Researcher: The target is a DUF2750 domain-containing protein from Alteromonadaceae, and the binder is a nanobody. Residues are numbered sequentially along each chain.

Target sequence: MLDNDSIHTVTQMREKDAIWILKDDDGCVMLTTDEEDGVPVWSSQEQAVAWTSDDWSHCEPLSINVETWLKKWTVGLMQDQLVIMLNPSEFQEEGVVTSPEAFAEALTK

Starting nanobody, our first template: QVQLQESGGGSVQAGGSLRLSCVASGSTDNIQVMDWYRQAPGKQRELVAGIIGDFATIYGDFVKGRFTISRDNAKNTVYLQMDSLKPEDTAVYYCAALKYLSLFDFDEYWGHGTQVTVSS

In silico complex, binder last:
């Protein structure tokens, strides 16, 4: 169950028809924590760019529309056992962790 | 390696109903997405409805609650129930499937299409 801030983030993604990630030359940026590997996502380009630092400074923001996310990213992340990290920031470095399925359900509602 | 066969198309008066079926055969493991698209002459192909795994369905904006997608996994079949049909729904309807190979690598399969014609 997503909290109110996460519901707002997903609502913005749905309204803008965009889910922002970071990519580099090797592909999609992923975060590894003690508990899981996941893909950070943001509801705006600005928030994704704000996450970049010296270690991530060569990463570029990329938007993915909701349909592509639902059909390809959701399925791929499920099968690779990856989580979604909603809106990481300096105050919440992992963001809100959710499953690809729960994120997808929120995107379609 | 996956074959999709649509059926159920035909002619109907405006306000009527049709039910399309699409049967998948061959190497159907790891098919996680099945969709219906349509294409009218001179227009781009557009999404009608999709089933994603067992957790999400999506619909094109023009559907407005008139169509319902469903699936029978035991028969490897996806259905599109089309109610309150309008002349602007006249198109060839295609079944499509995505088979997952790896992250960002999907095989895409298409049926041959079935004609739906809605008379005013």
């Amino acid at each position: 169950m997503l909290d109110n801030d996460s519901i707002h983030t997903v609502t913005q993604m749905r309204e803008k028809d965009a889910i922002w990630i970071l990519k580099d030359d090797d592909g999609c940026v992923m975060l590894t924590t003690d508990e899981e590997d996941g893909v950070p996502v943001w509801s705006s380009q600005e928030q994704a760019v704000a996450w970049t630092s010296d270690d991530w400074s060569h990463c570029e923001p990329l938007s993915i529309n909701v349909e592509t996310w639902l059909k390809k990213w959701t399925v791929g992340l499920m099968q690779d056992q990856l989580v979604i990290m909603l809106n990481p920031s300096e105050f919440q470095e992992e963001g809100v962790v959710t499953s690809p399925e729960a994120f997808a359900e929120a995107l379609t509602k | 390696q996956v074959q999709l066969q649509e059926s159920g198309g035909g002619s109907v008066q405006a306000g009527g109903s049709l039910r399309l079926s699409c049967v998948a055969s061959g190497s159907t493991d790891n098919i996680q997405v099945m969709d219906w698209y349509r294409q009218a002459p001179g227009k781009q192909r557009e999404l009608v409805a999709g089933i994603i795994g067992d957790f999400a369905t999506i619909y094109g904006d023009f559907v407005k609650g008139r169509f319902t997608i469903s699936r029978d996994n035991a028969k490897n079949t996806v259905y599109l129930q089309m109610d309150s049909l309008k002349p602007e729904d006249t198109a060839v309807y295609y079944c499509a499937a995505l088979k997952y190979l790896s992250l960002f690598d999907f095989d895409e399969y298409w049926g041959h299409g079935t004609q739906v014609t809605v008379s005013s």

Both the structures and the outcomes discussed here are computed by a structure prediction model, and no experiment has tested them.

The first mutant carries Phe106 to Tyr, in the CDR3 loop. What does adding a hydroxyl to that ring do?

Modeller: The swap is predicted to be harmless, with no real change in either direction, so the template stays as it is. In the template, the binder's Phe106 packs against the target's Lys72 and Val75. Tyr106 still packs on Lys72 and hydrogen-bonds to the backbone of the target's Lys72 and Gly76, but its contact with Val75 is gone. Perhaps the new polar contacts roughly pay for the lost greasy one.

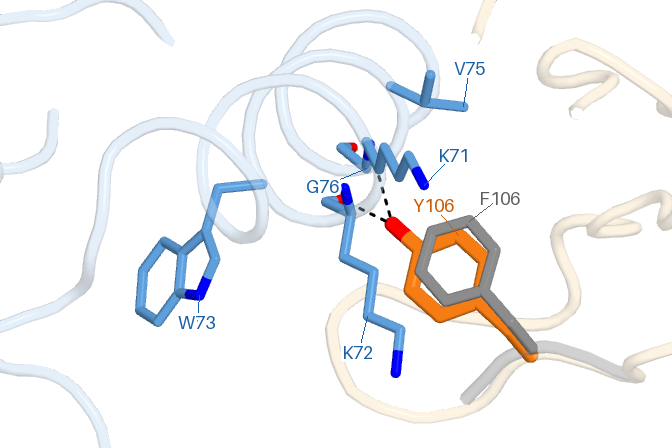
Close-up of Phe106 to Tyr, with the old side chain in gray, the new one in orange and the target's Lys71, Lys72, Trp73, Val75 and Gly76 in blue. Throughout, dashed lines are the polar contacts of just the one model drawn; a bond that most other predictions lack is treated as absent in the text.

Researcher: Next is Phe55 to Gly, in CDR2. This swap removes the whole side chain. How does the mutant fare?

Modeller: Computed binding goes down sharply, and the template is kept. Phe55 sits against the target's Thr74, Met78, Glu101 and Ala104, so it touches two separate helices at once. With Gly55, the model no longer settles on a reliable placement, so there are no new contacts to read. The likely reason is simple: glycine has no side chain with which to replace that broad, greasy contact.

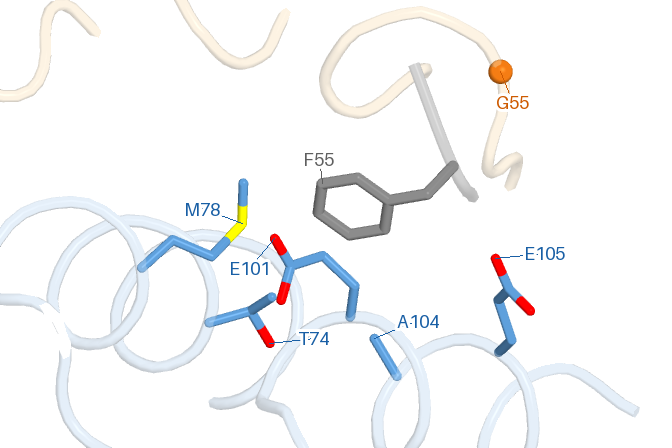
Close-up of Phe55 to Gly, the mutant laid onto the earlier design's pose, with the target's Thr74, Met78, Glu101, Ala104 and Glu105.

Researcher: Staying in CDR2, what about Ile52 to Phe, one hydrophobic side chain for a larger, aromatic one?

Modeller: Predicted affinity is lower, so this swap is dropped. The template's Ile52 packs on the target's Leu70 and Lys71. The pose for Phe52 is too uncertain to interpret. Since both residues are hydrophobic, size is the more plausible problem: the bulkier ring may not fit where isoleucine does.

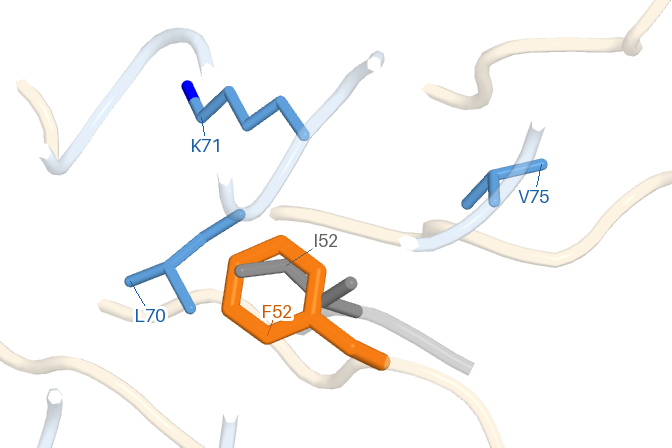
Close-up of Ile52 to Phe, with the target's Leu70, Lys71 and Val75.

Researcher: Back to position 55, now with Phe55 to Arg. Arginine is long and positively charged, and the target's Glu101 is nearby. Does that matter?

Modeller: The mutant is predicted to be harmful, though not as severely as the glycine version, and the template does not change. Again the model gives no trustworthy placement, so whether Arg55 ever meets Glu101 cannot be said. What is given up is phenylalanine's packing on Thr74, Met78, Glu101 and Ala104. A charged side chain is probably a poor stand-in for an aromatic ring beside Met78 and Ala104.

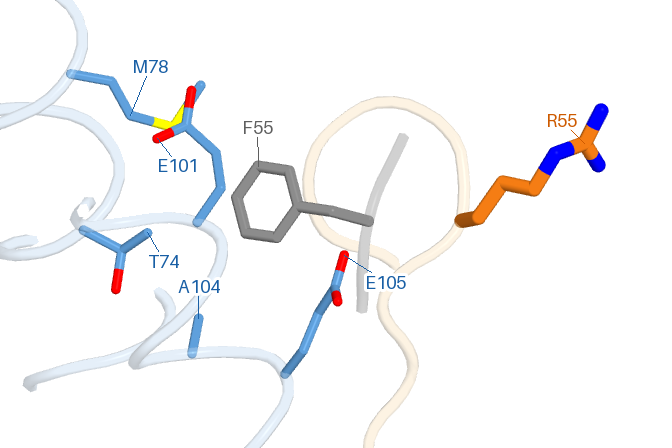
Close-up of Phe55 to Arg, the mutant laid onto the earlier design's pose, with the target's Thr74, Met78, Glu101, Ala104 and Glu105.

Researcher: Now a double mutant: Asp35 to Leu in CDR1, together with Leu98 to Ile in CDR3. The first swap removes a negative charge, while the second only reshapes a hydrophobic side chain.

Modeller: Together they are predicted to be helpful, and both are carried into the new template. Asp35 had a salt bridge with the target's Lys71; Leu35 packs on that same lysine instead. Position 98 packs on the target's Lys72 before and after. Elsewhere, the binder's Leu47 now packs on Glu67, Ile58 packs on Leu70, and Glu108 forms a salt bridge with Lys72. Leucine may be using the carbon chain of Lys71 as a greasy surface, but the two swaps were never separated, so neither can claim the gain.

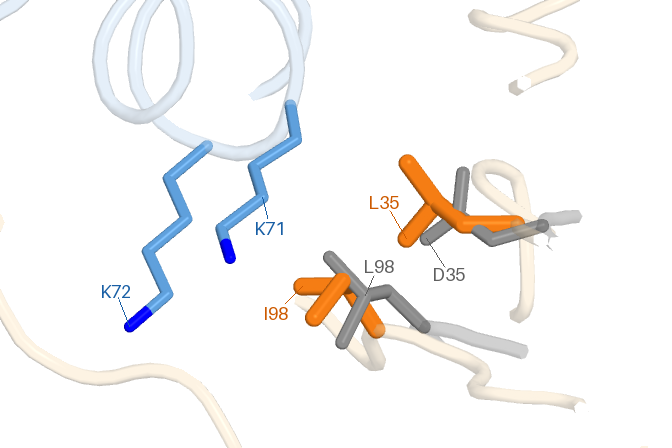
Close-up of Leu98 to Ile and Asp35 to Leu, with the target's Lys71 and Lys72.

Researcher: On that new template, consider Leu103 to Arg in CDR3. The target's Asp80 is close by. What does a positive charge do there?

Modeller: It makes next to no difference to computed binding, and Leu103 remains. That leucine has only slight contact with the target's Cys28, Trp73, Gly76, Leu77 and Asp80. Arg103 does form a salt bridge with Asp80, but the binder's Ile52 stops packing on Lys71 and its Phe104 loses Cys28. Those losses may offset the new charge pair.

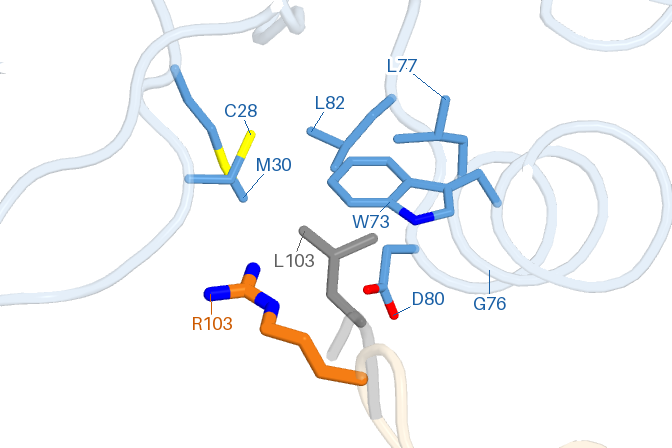
Close-up of Leu103 to Arg, with the target's Cys28, Met30, Trp73, Gly76, Leu77, Asp80 and Leu82.

Researcher: Tyr100 to Lys, also in CDR3, is another way to put a positive charge near Asp80. How does that one do?

Modeller: Predicted affinity is lower, and the template keeps its tyrosine. Tyr100 packs on the target's Gly76 and Gln79 and hydrogen-bonds to Asp80. Lys100 touches the same two residues and trades the hydrogen bond for a salt bridge with Asp80. On paper that looks like an even exchange, so the contacts alone do not explain the drop. One possibility is that the flat aromatic ring packs better than a flexible, charged chain.

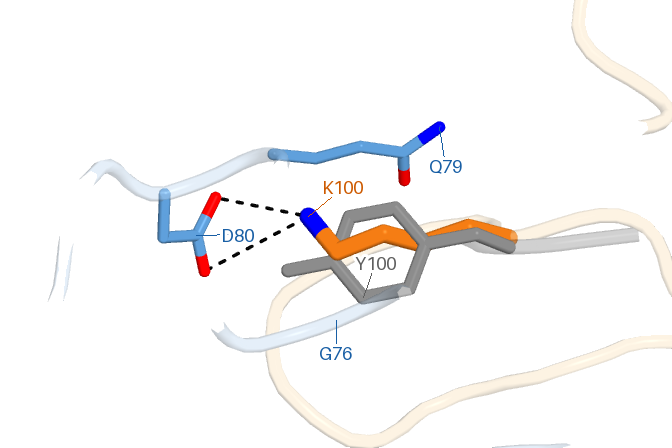
Close-up of Tyr100 to Lys, with the target's Gly76, Gln79 and Asp80.

Researcher: What happens with the opposite charge at position 103, Leu103 to Asp?

Modeller: Computed binding goes up, and Asp103 joins the template. This is not what simple charge rules suggest, because Asp103 sits near the target's Asp80, which is also negative. Around it, the binder's Phe104 gains packing on Gly76 and Leu77 while losing Cys28. That shift in Phe104 may contribute, but the contacts do not really account for the improvement.

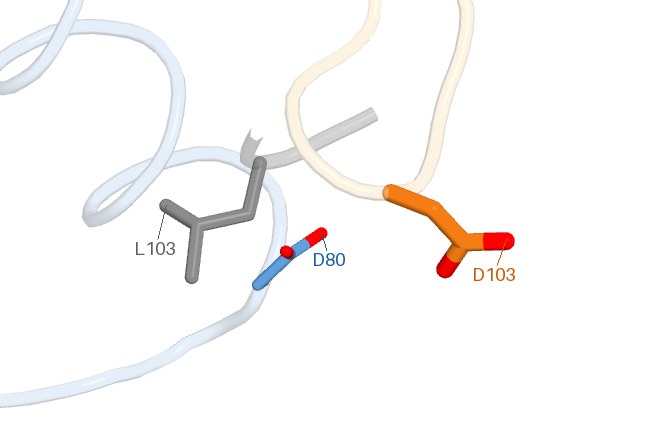
Close-up of Leu103 to Asp, the old binder laid onto the new pose, with the target's Asp80.

Researcher: Position 52 again, this time Ile52 to Lys.

Modeller: This mutant is predicted to be strongly harmful, so isoleucine stays. Ile52 packs on the target's Leu70 and Lys71, and with Lys52 the model finds no dependable pose. A likely cause is that the swap puts a positive charge where a greasy side chain was, right beside another positive charge, Lys71.

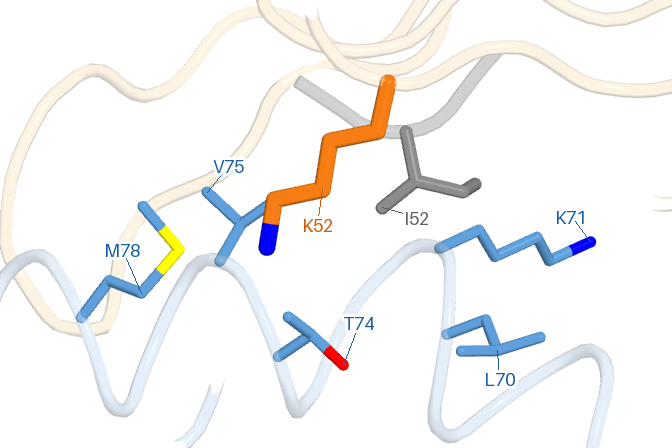
Close-up of Ile52 to Lys, the mutant laid onto the earlier design's pose, with the target's Leu70, Lys71, Thr74, Val75 and Met78.

Researcher: Another pair: Phe55 to Val in CDR2 with Phe104 to Tyr in CDR3. One shrinks a side chain, and the other adds a hydroxyl.

Modeller: The pair is predicted to be harmful, and neither swap is kept. Val55 holds on to the target's Met78 and Glu101 but loses Thr74 and Ala104. Tyr104 packs on Trp73, Gly76 and Leu77, just as Phe104 does. The binder's Ile52 gains Thr74, Ile58 gains Thr108, and Glu108 moves its salt bridge from Lys72 to Lys71. Valine's smaller reach is a reasonable suspect, though the pair cannot settle which swap is to blame.

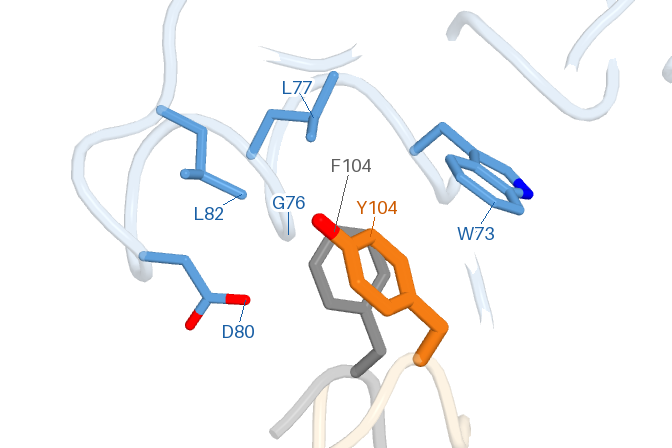
Close-up of Phe104 to Tyr, with the target's Trp73, Gly76, Leu77, Asp80 and Leu82.

Researcher: In CDR1, what does Gln32 to Tyr do?

Modeller: It is predicted to be helpful, and Tyr32 goes into the template. Gln32 packs only on the target's Val75. Tyr32 keeps that contact, adds packing on Gln79 and hydrogen-bonds to it. The binder's Ala56 also comes to rest on Ala104, while Ile98 loses Lys72 and Tyr100 loses Gly76. Tyrosine probably suits this spot because its ring can cover Val75 while its hydroxyl satisfies a polar neighbour.

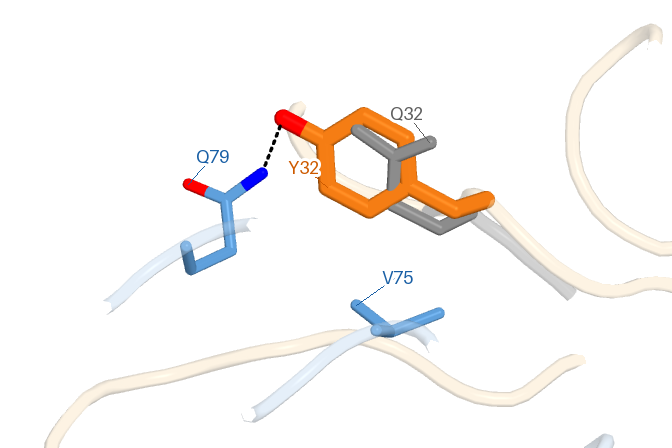
Close-up of Gln32 to Tyr, with the target's Val75 and Gln79.

Researcher: With that template, the next mutant combines Phe55 to Asp and Phe104 to Tyr.

Modeller: Computed binding falls a long way, and both swaps are discarded. Asp55 has no lasting contact with the target, so everything Phe55 did with Thr74, Met78, Glu101 and Ala104 disappears. Tyr104 keeps its packing on Trp73, Gly76 and Leu77 and adds a hydrogen bond to Asp80. The binder's Tyr37 loses its hydrogen bond to Lys71, and Leu47 no longer packs on Glu67. A negative charge near the target's Glu101 is an unpromising replacement for a ring, but the two swaps are not tested apart here.

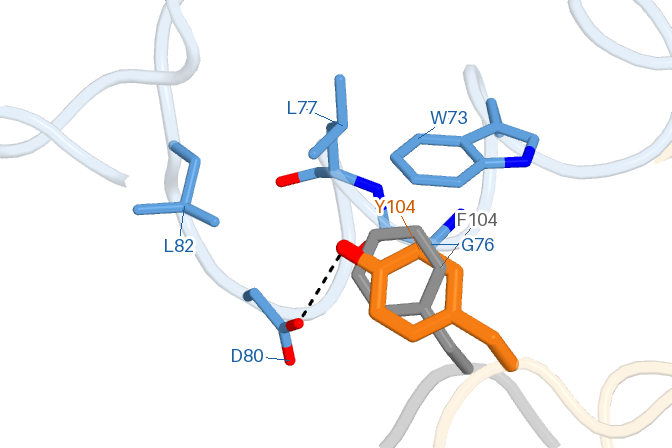
Close-up of Phe104 to Tyr in this mutant, with the target's Trp73, Gly76, Leu77, Asp80 and Leu82.

Researcher: Ala56 to Leu, next door in CDR2, offers a larger greasy side chain. Does the extra size count?

Modeller: Hardly: the swap is predicted to be harmless, and Ala56 stays. Alanine packs on the target's Ala104, whereas Leu56 reaches Ala104, Glu105 and Thr108. Ile52, Ile98 and Tyr100 on the binder also pick up contacts, with Lys71, Lys72 and Gly76 respectively, while Phe106 gives up Val75. The added contacts bring no predicted gain, and nothing in the pose says why.

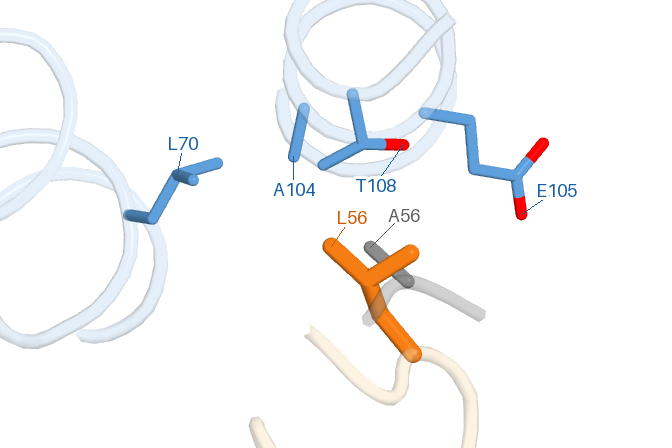
Close-up of Ala56 to Leu, with the target's Leu70, Ala104, Glu105 and Thr108.

Researcher: Consider Ile52 to Met paired with Phe104 to Tyr.

Modeller: Predicted affinity is lower, and the template is unchanged. Met52 packs on the target's Leu70, exactly as Ile52 does. Tyr104 keeps Gly76 but loses Trp73 and Leu77, gaining packing and a hydrogen bond at Asp80. The weakened greasy contact at 104 may be part of the cost, although methionine's share remains unknown.

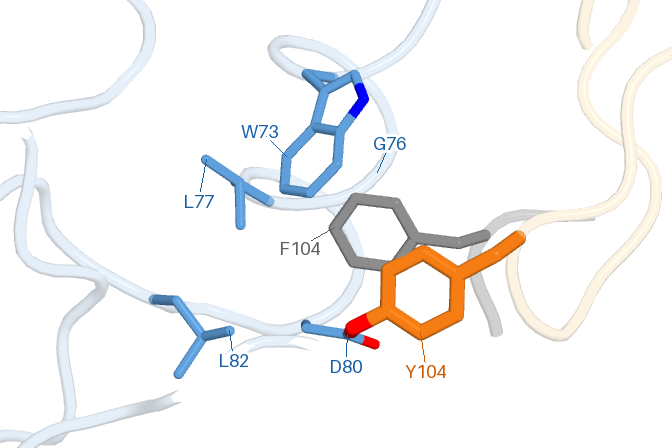
Close-up of Phe104 to Tyr alongside the position 52 swap, with the target's Trp73, Gly76, Leu77, Asp80 and Leu82.

Researcher: And Leu35 to Tyr, again with Phe104 to Tyr?

Modeller: This pair, too, is predicted to be harmful, and the template keeps Leu35 and Phe104. Tyr35 still packs on the target's Lys71. Tyr104 now hydrogen-bonds to Asp80 and to the backbone of Gly76 and Leu77, but it loses Trp73. The binder's Glu108 also loses its salt bridge with Lys72. The new hydrogen bonds evidently do not make up for the losses in the model, and the blame cannot be divided between the swaps.

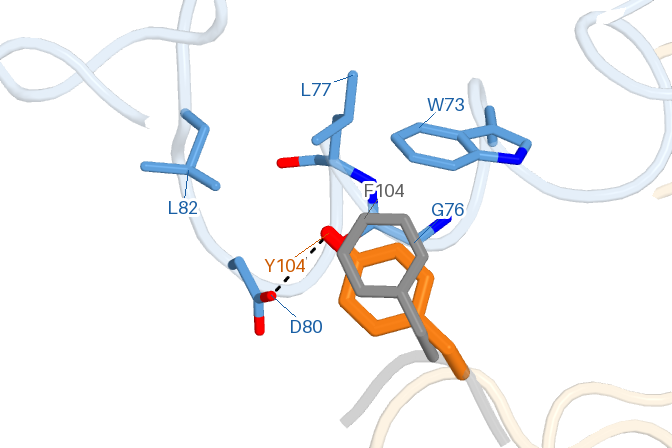
Close-up of Phe104 to Tyr alongside the position 35 swap, with the target's Trp73, Gly76, Leu77, Asp80 and Leu82.

Researcher: In CDR1, what about trimming Val33 to Ala?

Modeller: Computed binding goes down, and valine is retained. Val33 packs on the target's Lys71; Ala33 has no steady contact with the target, probably because it is too small. Tyr32 shifts as well, giving up its hydrogen bond to Gln79 for one to the backbone of Leu70 and packing on Lys71.

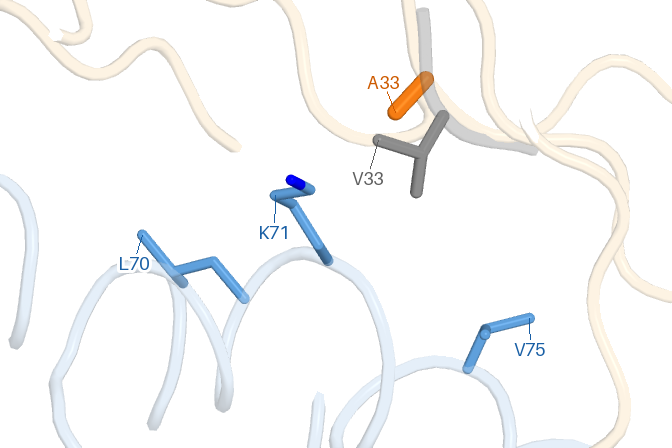
Close-up of Val33 to Ala, with the target's Leu70, Lys71 and Val75.

Researcher: Which design comes out best overall?

Modeller: The current template, which carries Gln32 to Tyr, Asp35 to Leu, Leu98 to Ile and Leu103 to Asp. Its predicted affinity is far higher than the starting nanobody's, and the model is confident in its interface.

Best design: QVQLQESGGGSVQAGGSLRLSCVASGSTDNIYVMLWYRQAPGKQRELVAGIIGDFATIYGDFVKGRFTISRDNAKNTVYLQMDSLKPEDTAVYYCAAIKYLSDFDFDEYWGHGTQVTVSS

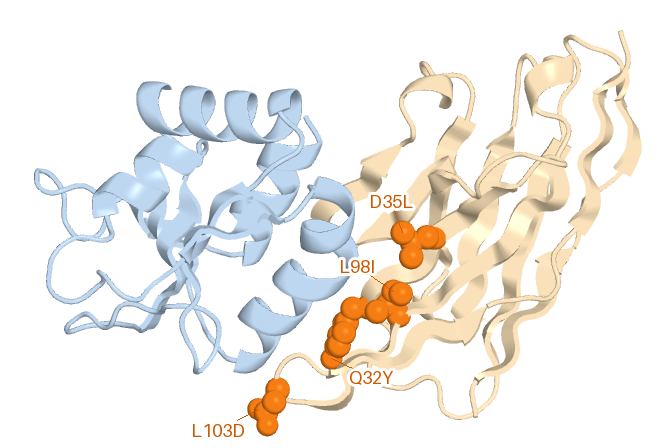
The whole final complex, with the target in pale blue, the binder in pale orange and the side chains that differ from the start as orange spheres.

Researcher: So what does this target want from a binder?

Modeller: The predictions favor a largely greasy surface laid against the target's helix from Val66 to Asp80, with CDR2 also reaching the helix residues from Glu101 to Thr108. Position 55 matters most clearly. It wants a large aromatic side chain: glycine and arginine both fail there on their own, and valine and aspartate fail in pairs. Position 52 favors isoleucine, since phenylalanine and lysine each do worse; methionine also does, but only in a pair.

In CDR1, the predictions favor tyrosine at 32, which combines a ring with a polar group, and valine rather than alanine at 33. Leucine at 35 is part of a helpful pair, so its own value is less certain. In CDR3, tyrosine beats lysine at 100. Phenylalanine looks safer than tyrosine at 104, since all four mutants with that swap do worse, but each also carries another change. Positions 56 and 106 tolerate the one swap tried at each.

The main thing to avoid is giving up greasy packing for charge or small size at 55, 52 and 33. Nor is a new salt bridge enough by itself: pairing with the target's Asp80 brings no gain from Arg103 or Lys100. Aspartate at 103 is favored, but for reasons the contacts leave open, so it is a result to note rather than a rule to copy.